User: What is the target?

Model: It is YcnE, a putative bacterial monooxygenase. The site spans a helical surface, a loop and the adjoining strand, offering both hydrophobic side chains and backbone groups for hydrogen bonding.

User: Here are the sequences.

Target: MLMLMGYIHIDPPDIDAFVRDVQAISLSTKAEEGCLFYGITLDDRPTGRFLVAERWRDEAALTAHLARAETLAFLKTWGDRMKGDLQTYAVMEERPGFD

Starting minibinder, 94 residues: MSIDTAEITATVSPDRKTVTFESPLFGFARGIIDEDLAYVSALSPDGRLLLVKFDASEDPDEAITEKSVGIWGDQAEAIRLARRIARAVKEALR

In silico complex, binder last:
Amino acid sequence: MLMLMGYIHIDPPDIDAFVRDVQAISLSTKAEEGCLFYGITLDDRPTGRFLVAERWRDEAALTAHLARAETLAFLKTWGDRMKGDLQTYAVMEERPGFD
Amino acid sequence: MSIDTAEITATVSPDRKTVTFESPLFGFARGIIDEDLAYVSALSPDGRLLLVKFDASEDPDEAITEKSVGIWGDQAEAIRLARRIARAVKEALR
Repeated sequence: MLMLMGYIHIDPPDIDAFVRDVQAISLSTKAEEGCLFYGITLDDRPTGRFLVAERWRDEAALTAHLARAETLAFLKTWGDRMKGDLQTYAVMEERPGFD
Repeated sequence: MSIDTAEITATVSPDRKTVTFESPLFGFARGIIDEDLAYVSALSPDGRLLLVKFDASEDPDEAITEKSVGIWGDQAEAIRLARRIARAVKEALR
């Protein structure tokens, strides 16, 4: 399992347009085979900071997502306007929450 | 592998609308080309994501600025890597 997470920043005037486009891509992304969790959510409006958290079944699922036409169209609009740092982690062990 | 020295080879589709890459720097890299504008997503083997937008008709050193790159945490490194990507795309478009 892979986990992708971090923060991105959007220029504050663009936040509402970004949220609308994120809502659209999130609906189709959550329906993708191998998408286990997908969230891009406004964390701090004055700075335009968004929290990004995603879980993918494997690397093949993530790379298929990055190659999908809807993803490429989203990145065409927003790719150079998202400033931040996202890291993918290979998850070696998963445990139940509080038990 | 150094982002300054590793080989990057780009292959542009026959219709000149998509580009794929071969490099030890990427576990995955792919882009689209709309007229002269290129949009590239690159995922390194250690999981770092780079997003690049540039005019593929321009000299890579002119086309790539801080406004051309996204997501990659180190901006200076992102610009250097993006210029190499742009150079590979421009070579493949010739």

How do they meet?

Model: Every structure and binding verdict here comes from computation, not experiment. The binder's sheet lies against the target's helices, with F28 on target T63 and L66, I32 on target L72, and L51 on target L75 and G79. Binder G47 makes a backbone hydrogen bond with target T88, and binder I71 does likewise with target M82 and D85. Each mutant is compared with the parent sequence, meaning the best design so far.

User: Is the mutant with L43S and L49P a stronger binder?

Model: No, it is predicted to be weaker. Binder L43, on strand 4, only grazes target L62 and T88, and L49, on strand 5, grazes target L86. The mutant cannot be placed reliably, so contacts give no explanation, though proline lacks a backbone NH and may disrupt the strand.

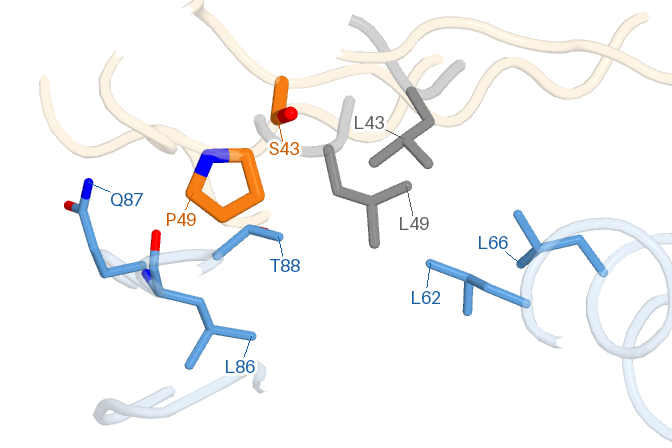
Binder L49P and L43S near target L62, L66 and L86 to T88, with old side chains gray, new ones orange and target residues blue. The close-ups each come from a single predicted structure, whose polar contacts are dashed; the discussion ignores those that don't recur across predictions.

User: Do F28L, P60L and I71R together weaken or strengthen the association?

Model: They weaken it greatly in the prediction. In the parent, F28 on strand 3 rests on target T63 and L66, loop residue I71 nestles against target M82 and L86, and loop residue P60 makes no lasting contact. No dependable pose emerges, but arginine plausibly suits that hydrophobic patch poorly.

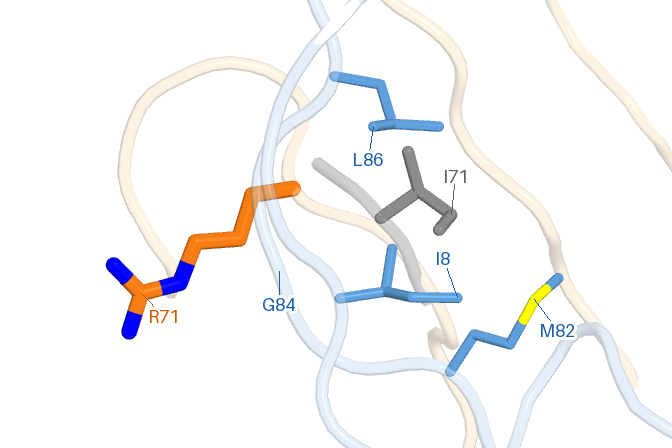
Binder I71R, overlaid on the parent's pose, near target I8, M82, G84 and L86.

User: Do F28K, G70F and I71R push affinity up or down?

Model: Down, as computed. Charged side chains replace the binder's hydrophobic F28 and I71, while a ring replaces loop residue G70, which skims target G79, D80 and M82. The new arrangement is uncertain, so lost hydrophobic packing is only a possible cause.

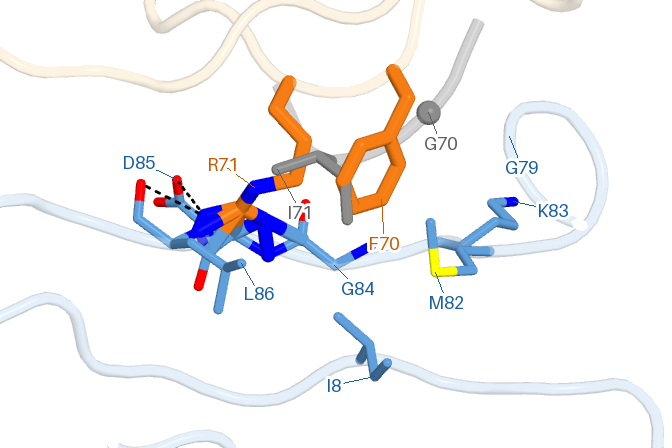
Binder I71R and G70F near target I8, G79 and M82 to L86.

User: Weaker or stronger: the binder with I32R, Y39Q and R48E?

Model: Much weaker, by prediction. In the parent's sheet, I32 meets target L72, Y39 lies against target K76, and R48 brushes target L86 and Q87. With no trustworthy pose for the mutant, the loss cannot be traced to any contact.

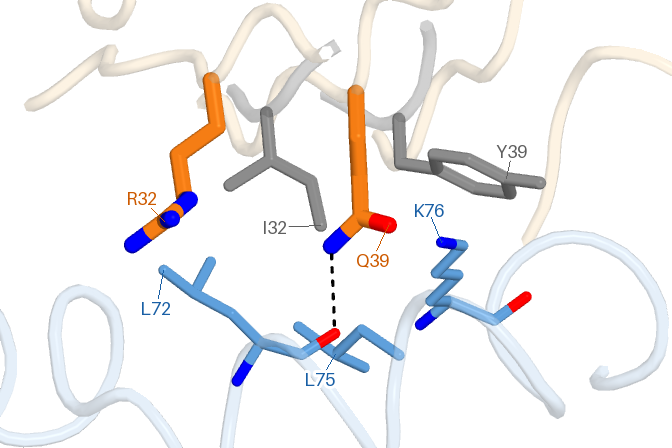
Binder Y39Q and I32R near target L72, L75 and K76.

User: How would binding shift with S41T, D46S and L51F?

Model: It is predicted to strengthen greatly. On strand 4, T41 sits against target L75, which serine hardly reaches. On strand 5, F51 keeps leucine's contacts with target L75 and G79 and extends to D80. Loop residue S46 retains the backbone hydrogen bond to target Q87. Target L86 also gains packing from binder L49 and a backbone bond with binder I71. Fuller coverage of the helix may be the reason, though no substitution is isolated. This becomes the parent sequence.

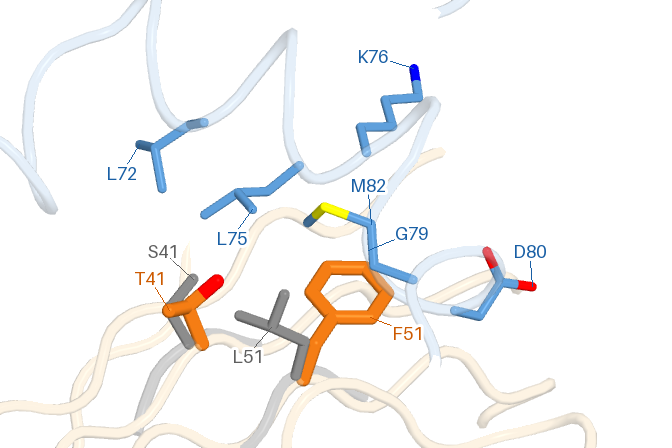
Binder L51F and S41T near target L75, G79 and D80.

User: Does the mutant with F28N and F51V bind more tightly?

Model: No, its modelled binding is far weaker. Binder N28 hydrogen-bonds to target T63 and still touches target L66, but loses A67. Binder V51 reaches only target G79, giving up L75 and D80. A new polar bond apparently cannot make up for the missing rings.

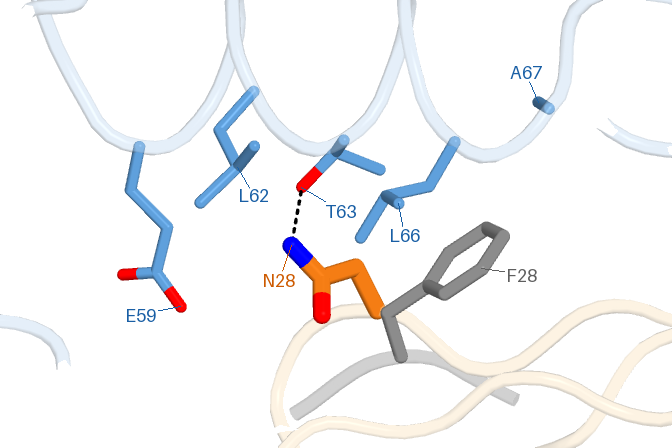
Binder F28N near target T63, L66 and A67.

User: Does F28N with K67R and S68T weaken or strengthen the association?

Model: It weakens the predicted association sharply. Binder N28 trades the ring's packing on target T63, L66 and A67 for hydrogen bonds to target E59 and T63. Binder loop positions 67 and 68 stay at the fringe near target D80, which suggests, without proving, that F28N is the costly change.

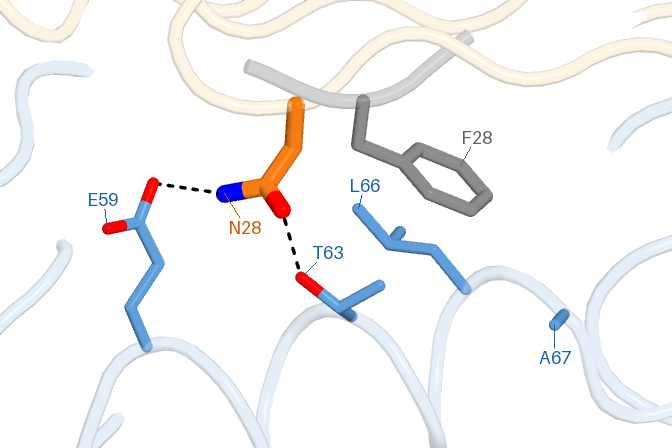
Binder F28N near target E59, T63, L66 and A67.

User: In your view, do F26L and G73S move affinity up or down?

Model: Up, according to the prediction. Loop residue S73 keeps glycine's backbone bond with target G84, adds a side-chain hydrogen bond to that residue's backbone, and leans on target K83. The backbone bond with target L86 passes from binder I71 to L49. Binder loop position 26 has no stable contact either way, so serine seems the likelier contributor. Both substitutions enter the parent sequence.

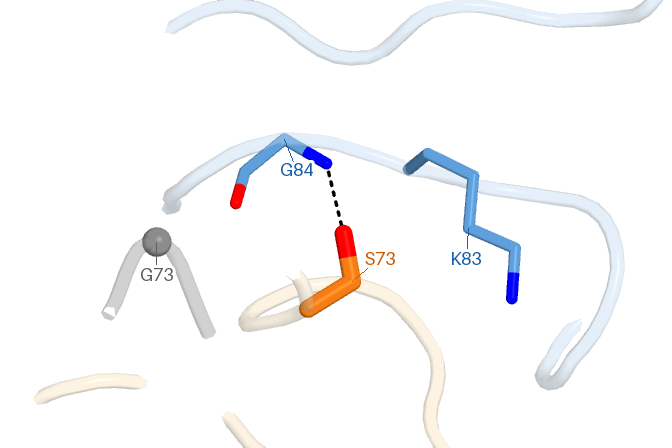
Binder G73S near target K83 and G84, with the old binder overlaid on the new pose.

User: Weaker or stronger: Y39W, F51R and G70N?

Model: Far weaker, as modelled. Binder W39 lies on target K76 as tyrosine does, and R51 keeps target L75 and G79 while exchanging D80 for M82. Binder N70 gains a backbone bond with target G84, but I71 lets go of target M82 and T41 of target L75. Placing a charge among nonpolar side chains may be part of the cost.

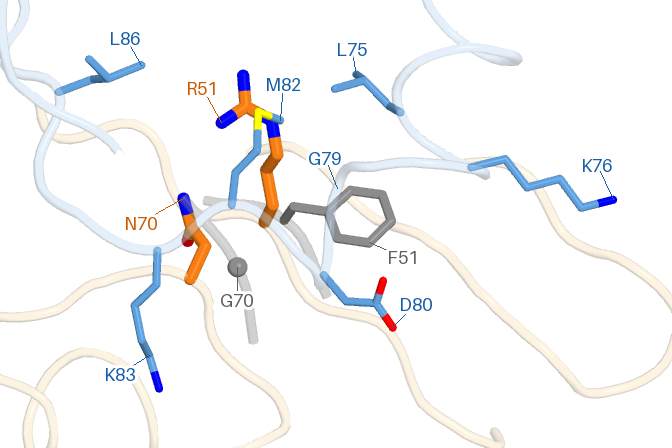
Binder F51R and G70N near target L75, G79, D80 and M82.

User: How would binding shift if the binder took on E35D, E66P and S73T?

Model: It is expected to strengthen. All are loop substitutions. Binder T73 keeps serine's contacts with target K83 and G84, P66 loses a backbone hydrogen bond to target K83, and position 35 still makes no regular contact. Those contacts do not explain the gain, though elsewhere binder R48 now lies against target Q87 and binder K53 forms a salt bridge with target D80. This mutant is the new parent sequence.

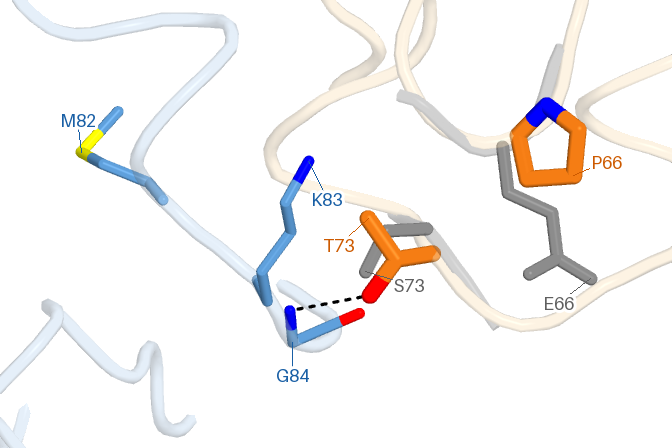
Binder S73T and E66P near target M82, K83 and G84.

User: Is the mutant with F28R, F51V and I71G a stronger binder?

Model: No, it is predicted to be much weaker. Binder R28 retains only target T63, and V51 only target G79. Binder G71 loses isoleucine's packing on target M82 and L86 along with its backbone bonds. Hydrophobic contact shrinks in several places at once, so the blame cannot be divided.

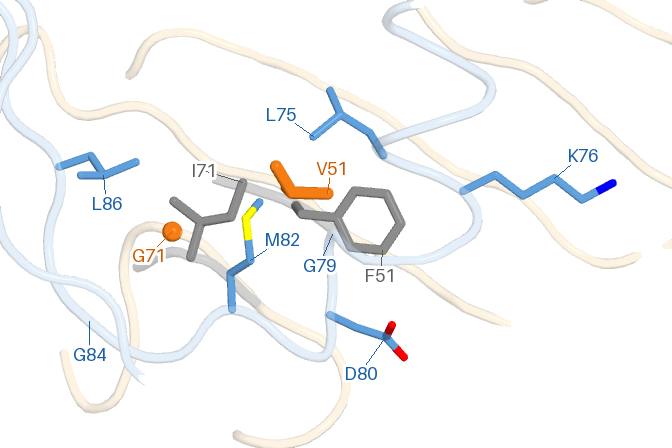
Binder I71G and F51V near target L75, G79, M82 and L86.

User: Do G70R and W72R weaken or strengthen the association?

Model: They weaken it substantially in the model. Binder R70 reaches further than glycine and hydrogen-bonds to the backbone of target D80, but brings its positive charge close to target K83. In the same binder loop, R72 loses tryptophan's contact with target D85. Repulsion and lost packing could both outweigh the added contacts.

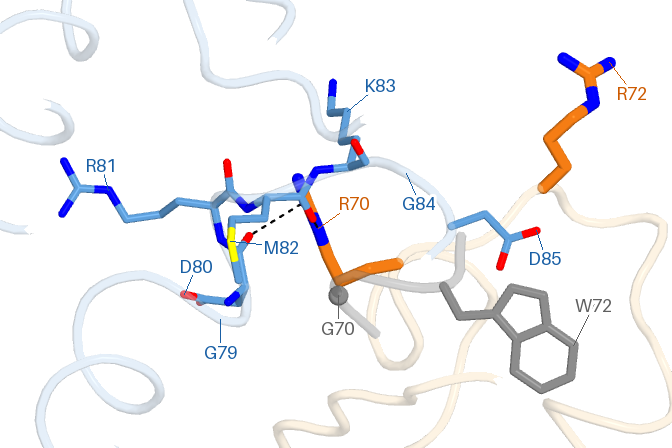
Binder G70R and W72R near target G79 to D85.

User: Would you say R48T and L49I push affinity up or down?

Model: Down, by a large computed margin. On strand 5, T48 still hydrogen-bonds to target Q87 but lacks arginine's salt bridge with target D85. Binder I49 keeps the backbone bond with target L86, yet its side chain meets target L4 instead of L66 and L86. Both charge and side-chain shape may matter along this strand.

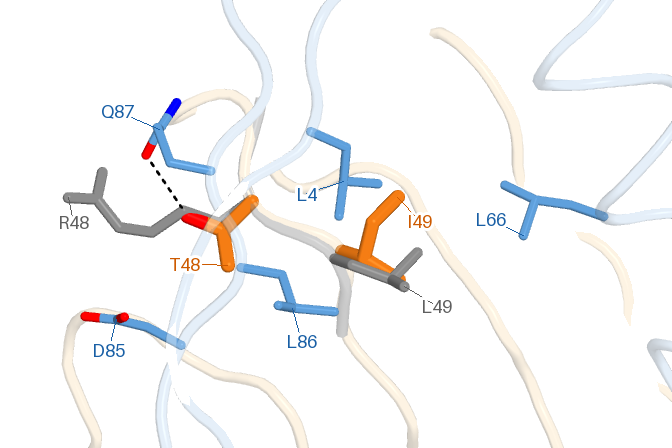
Binder L49I and R48T near target L4, L66 and D85 to Q87.

User: Weaker or stronger: the binder with F51Q, I71F and W72H?

Model: Much weaker, the prediction says. Binder Q51 touches only target G79. Binder F71 reaches target I8 and L86 but loses target M82 and isoleucine's backbone bonds, while H72 swaps packing on target D85 for a backbone bond with target G84. A bulkier hydrophobe at binder position 71 may push the loop out of alignment.

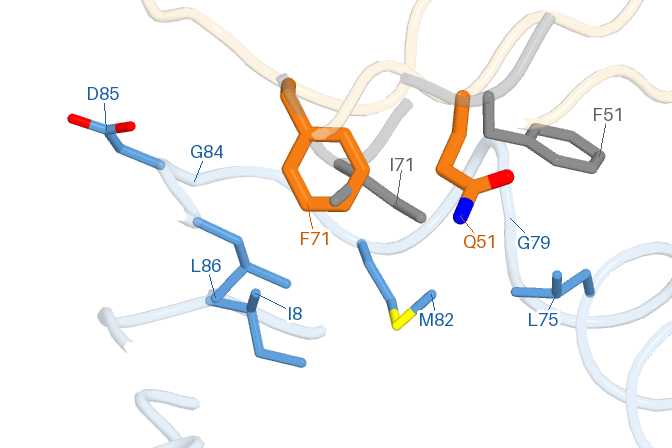
Binder I71F and F51Q near target I8, L75, G79, M82 and L86.

User: How would binding change with I71D and W72S?

Model: It is expected to weaken greatly. Binder D71 gives up isoleucine's packing and backbone bonds, only skimming target K83 to D85. Binder S72 hydrogen-bonds to target D85 in place of tryptophan's packing. Aspartate is probably a poor partner for the nonpolar target M82 and L86.

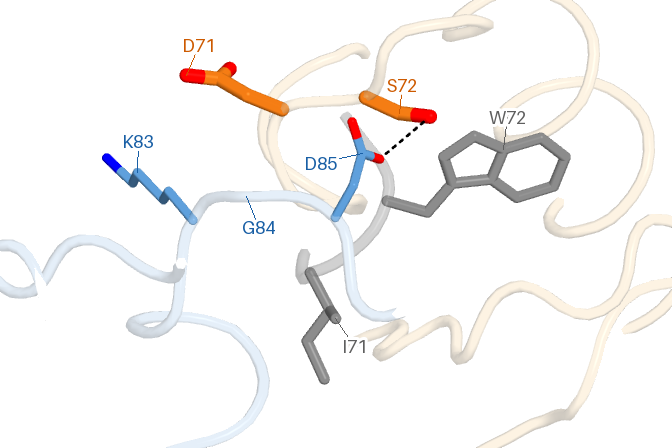
Binder I71D and W72S near target K83, G84 and D85, with the old binder overlaid on the new pose.

User: Is the mutant with R48E and T73Q a stronger binder?

Model: No, its predicted binding is far weaker. Binder E48 loses the salt bridge with target D85 and the hydrogen bond to target Q87, and Q73 loses threonine's hold on target K83 and G84. Glutamate cannot pair with aspartate as arginine does, and glutamine may be too long to bond to the nearby backbone.

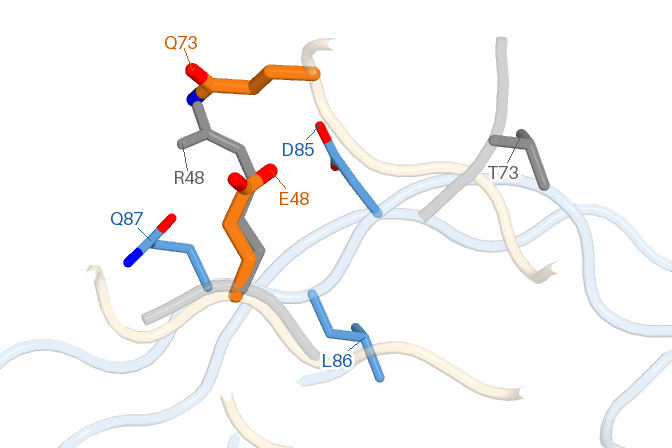
Binder T73Q and R48E near target D85, L86 and Q87, with the old binder overlaid on the new pose.

User: Which design comes out best overall?

Model: The one carrying F26L, E35D, S41T, D46S, L51F, E66P and G73T. It is predicted to bind far better than the starting design, and its interface is modelled with confidence.

Its sequence: MSIDTAEITATVSPDRKTVTFESPLLGFARGIIDDDLAYVTALSPSGRLLFVKFDASEDPDEAITPKSVGIWTDQAEAIRLARRIARAVKEALR

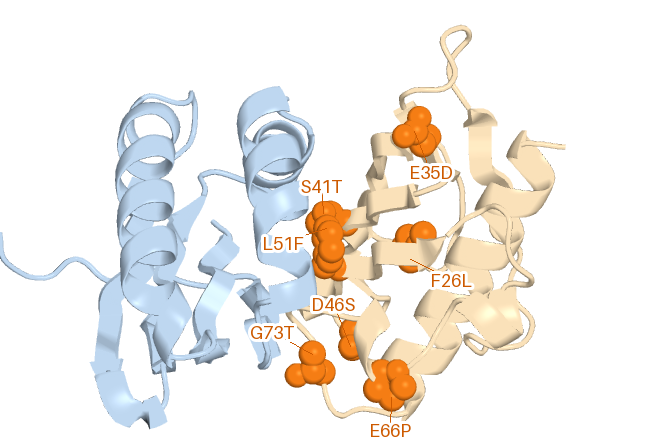
The whole final complex, with the target pale blue, the binder pale orange and side chains that differ from the start as orange spheres.

User: What does this target want from a binder?

Model: Since the substitutions come in groups, preferences at single positions are inferences. Over the helices, the predictions favor a largely hydrophobic sheet face: binder F28 on target T63, L66 and A67, binder F51 and T41 on target L75, and binder L49 between target L66 and L86. Salt bridges flank it, from binder D34, K53 and R48 to target K76, D80 and D85 respectively.

Along the target's loop and strand, they favor backbone pairing through binder G47, L49, I71 and T73. Isoleucine suits binder position 71, against target M82 and L86, with tryptophan at 72 and a small hydroxyl side chain at 73 to reach the backbone of target G84.

They disfavor mutants that put smaller or polar residues in place of the binder's rings at 28 and 51, replace I71 or R48, enlarge G70, or put proline in strand 5. A new hydrogen bond that comes at the expense of hydrophobic packing is generally predicted to be a poor trade.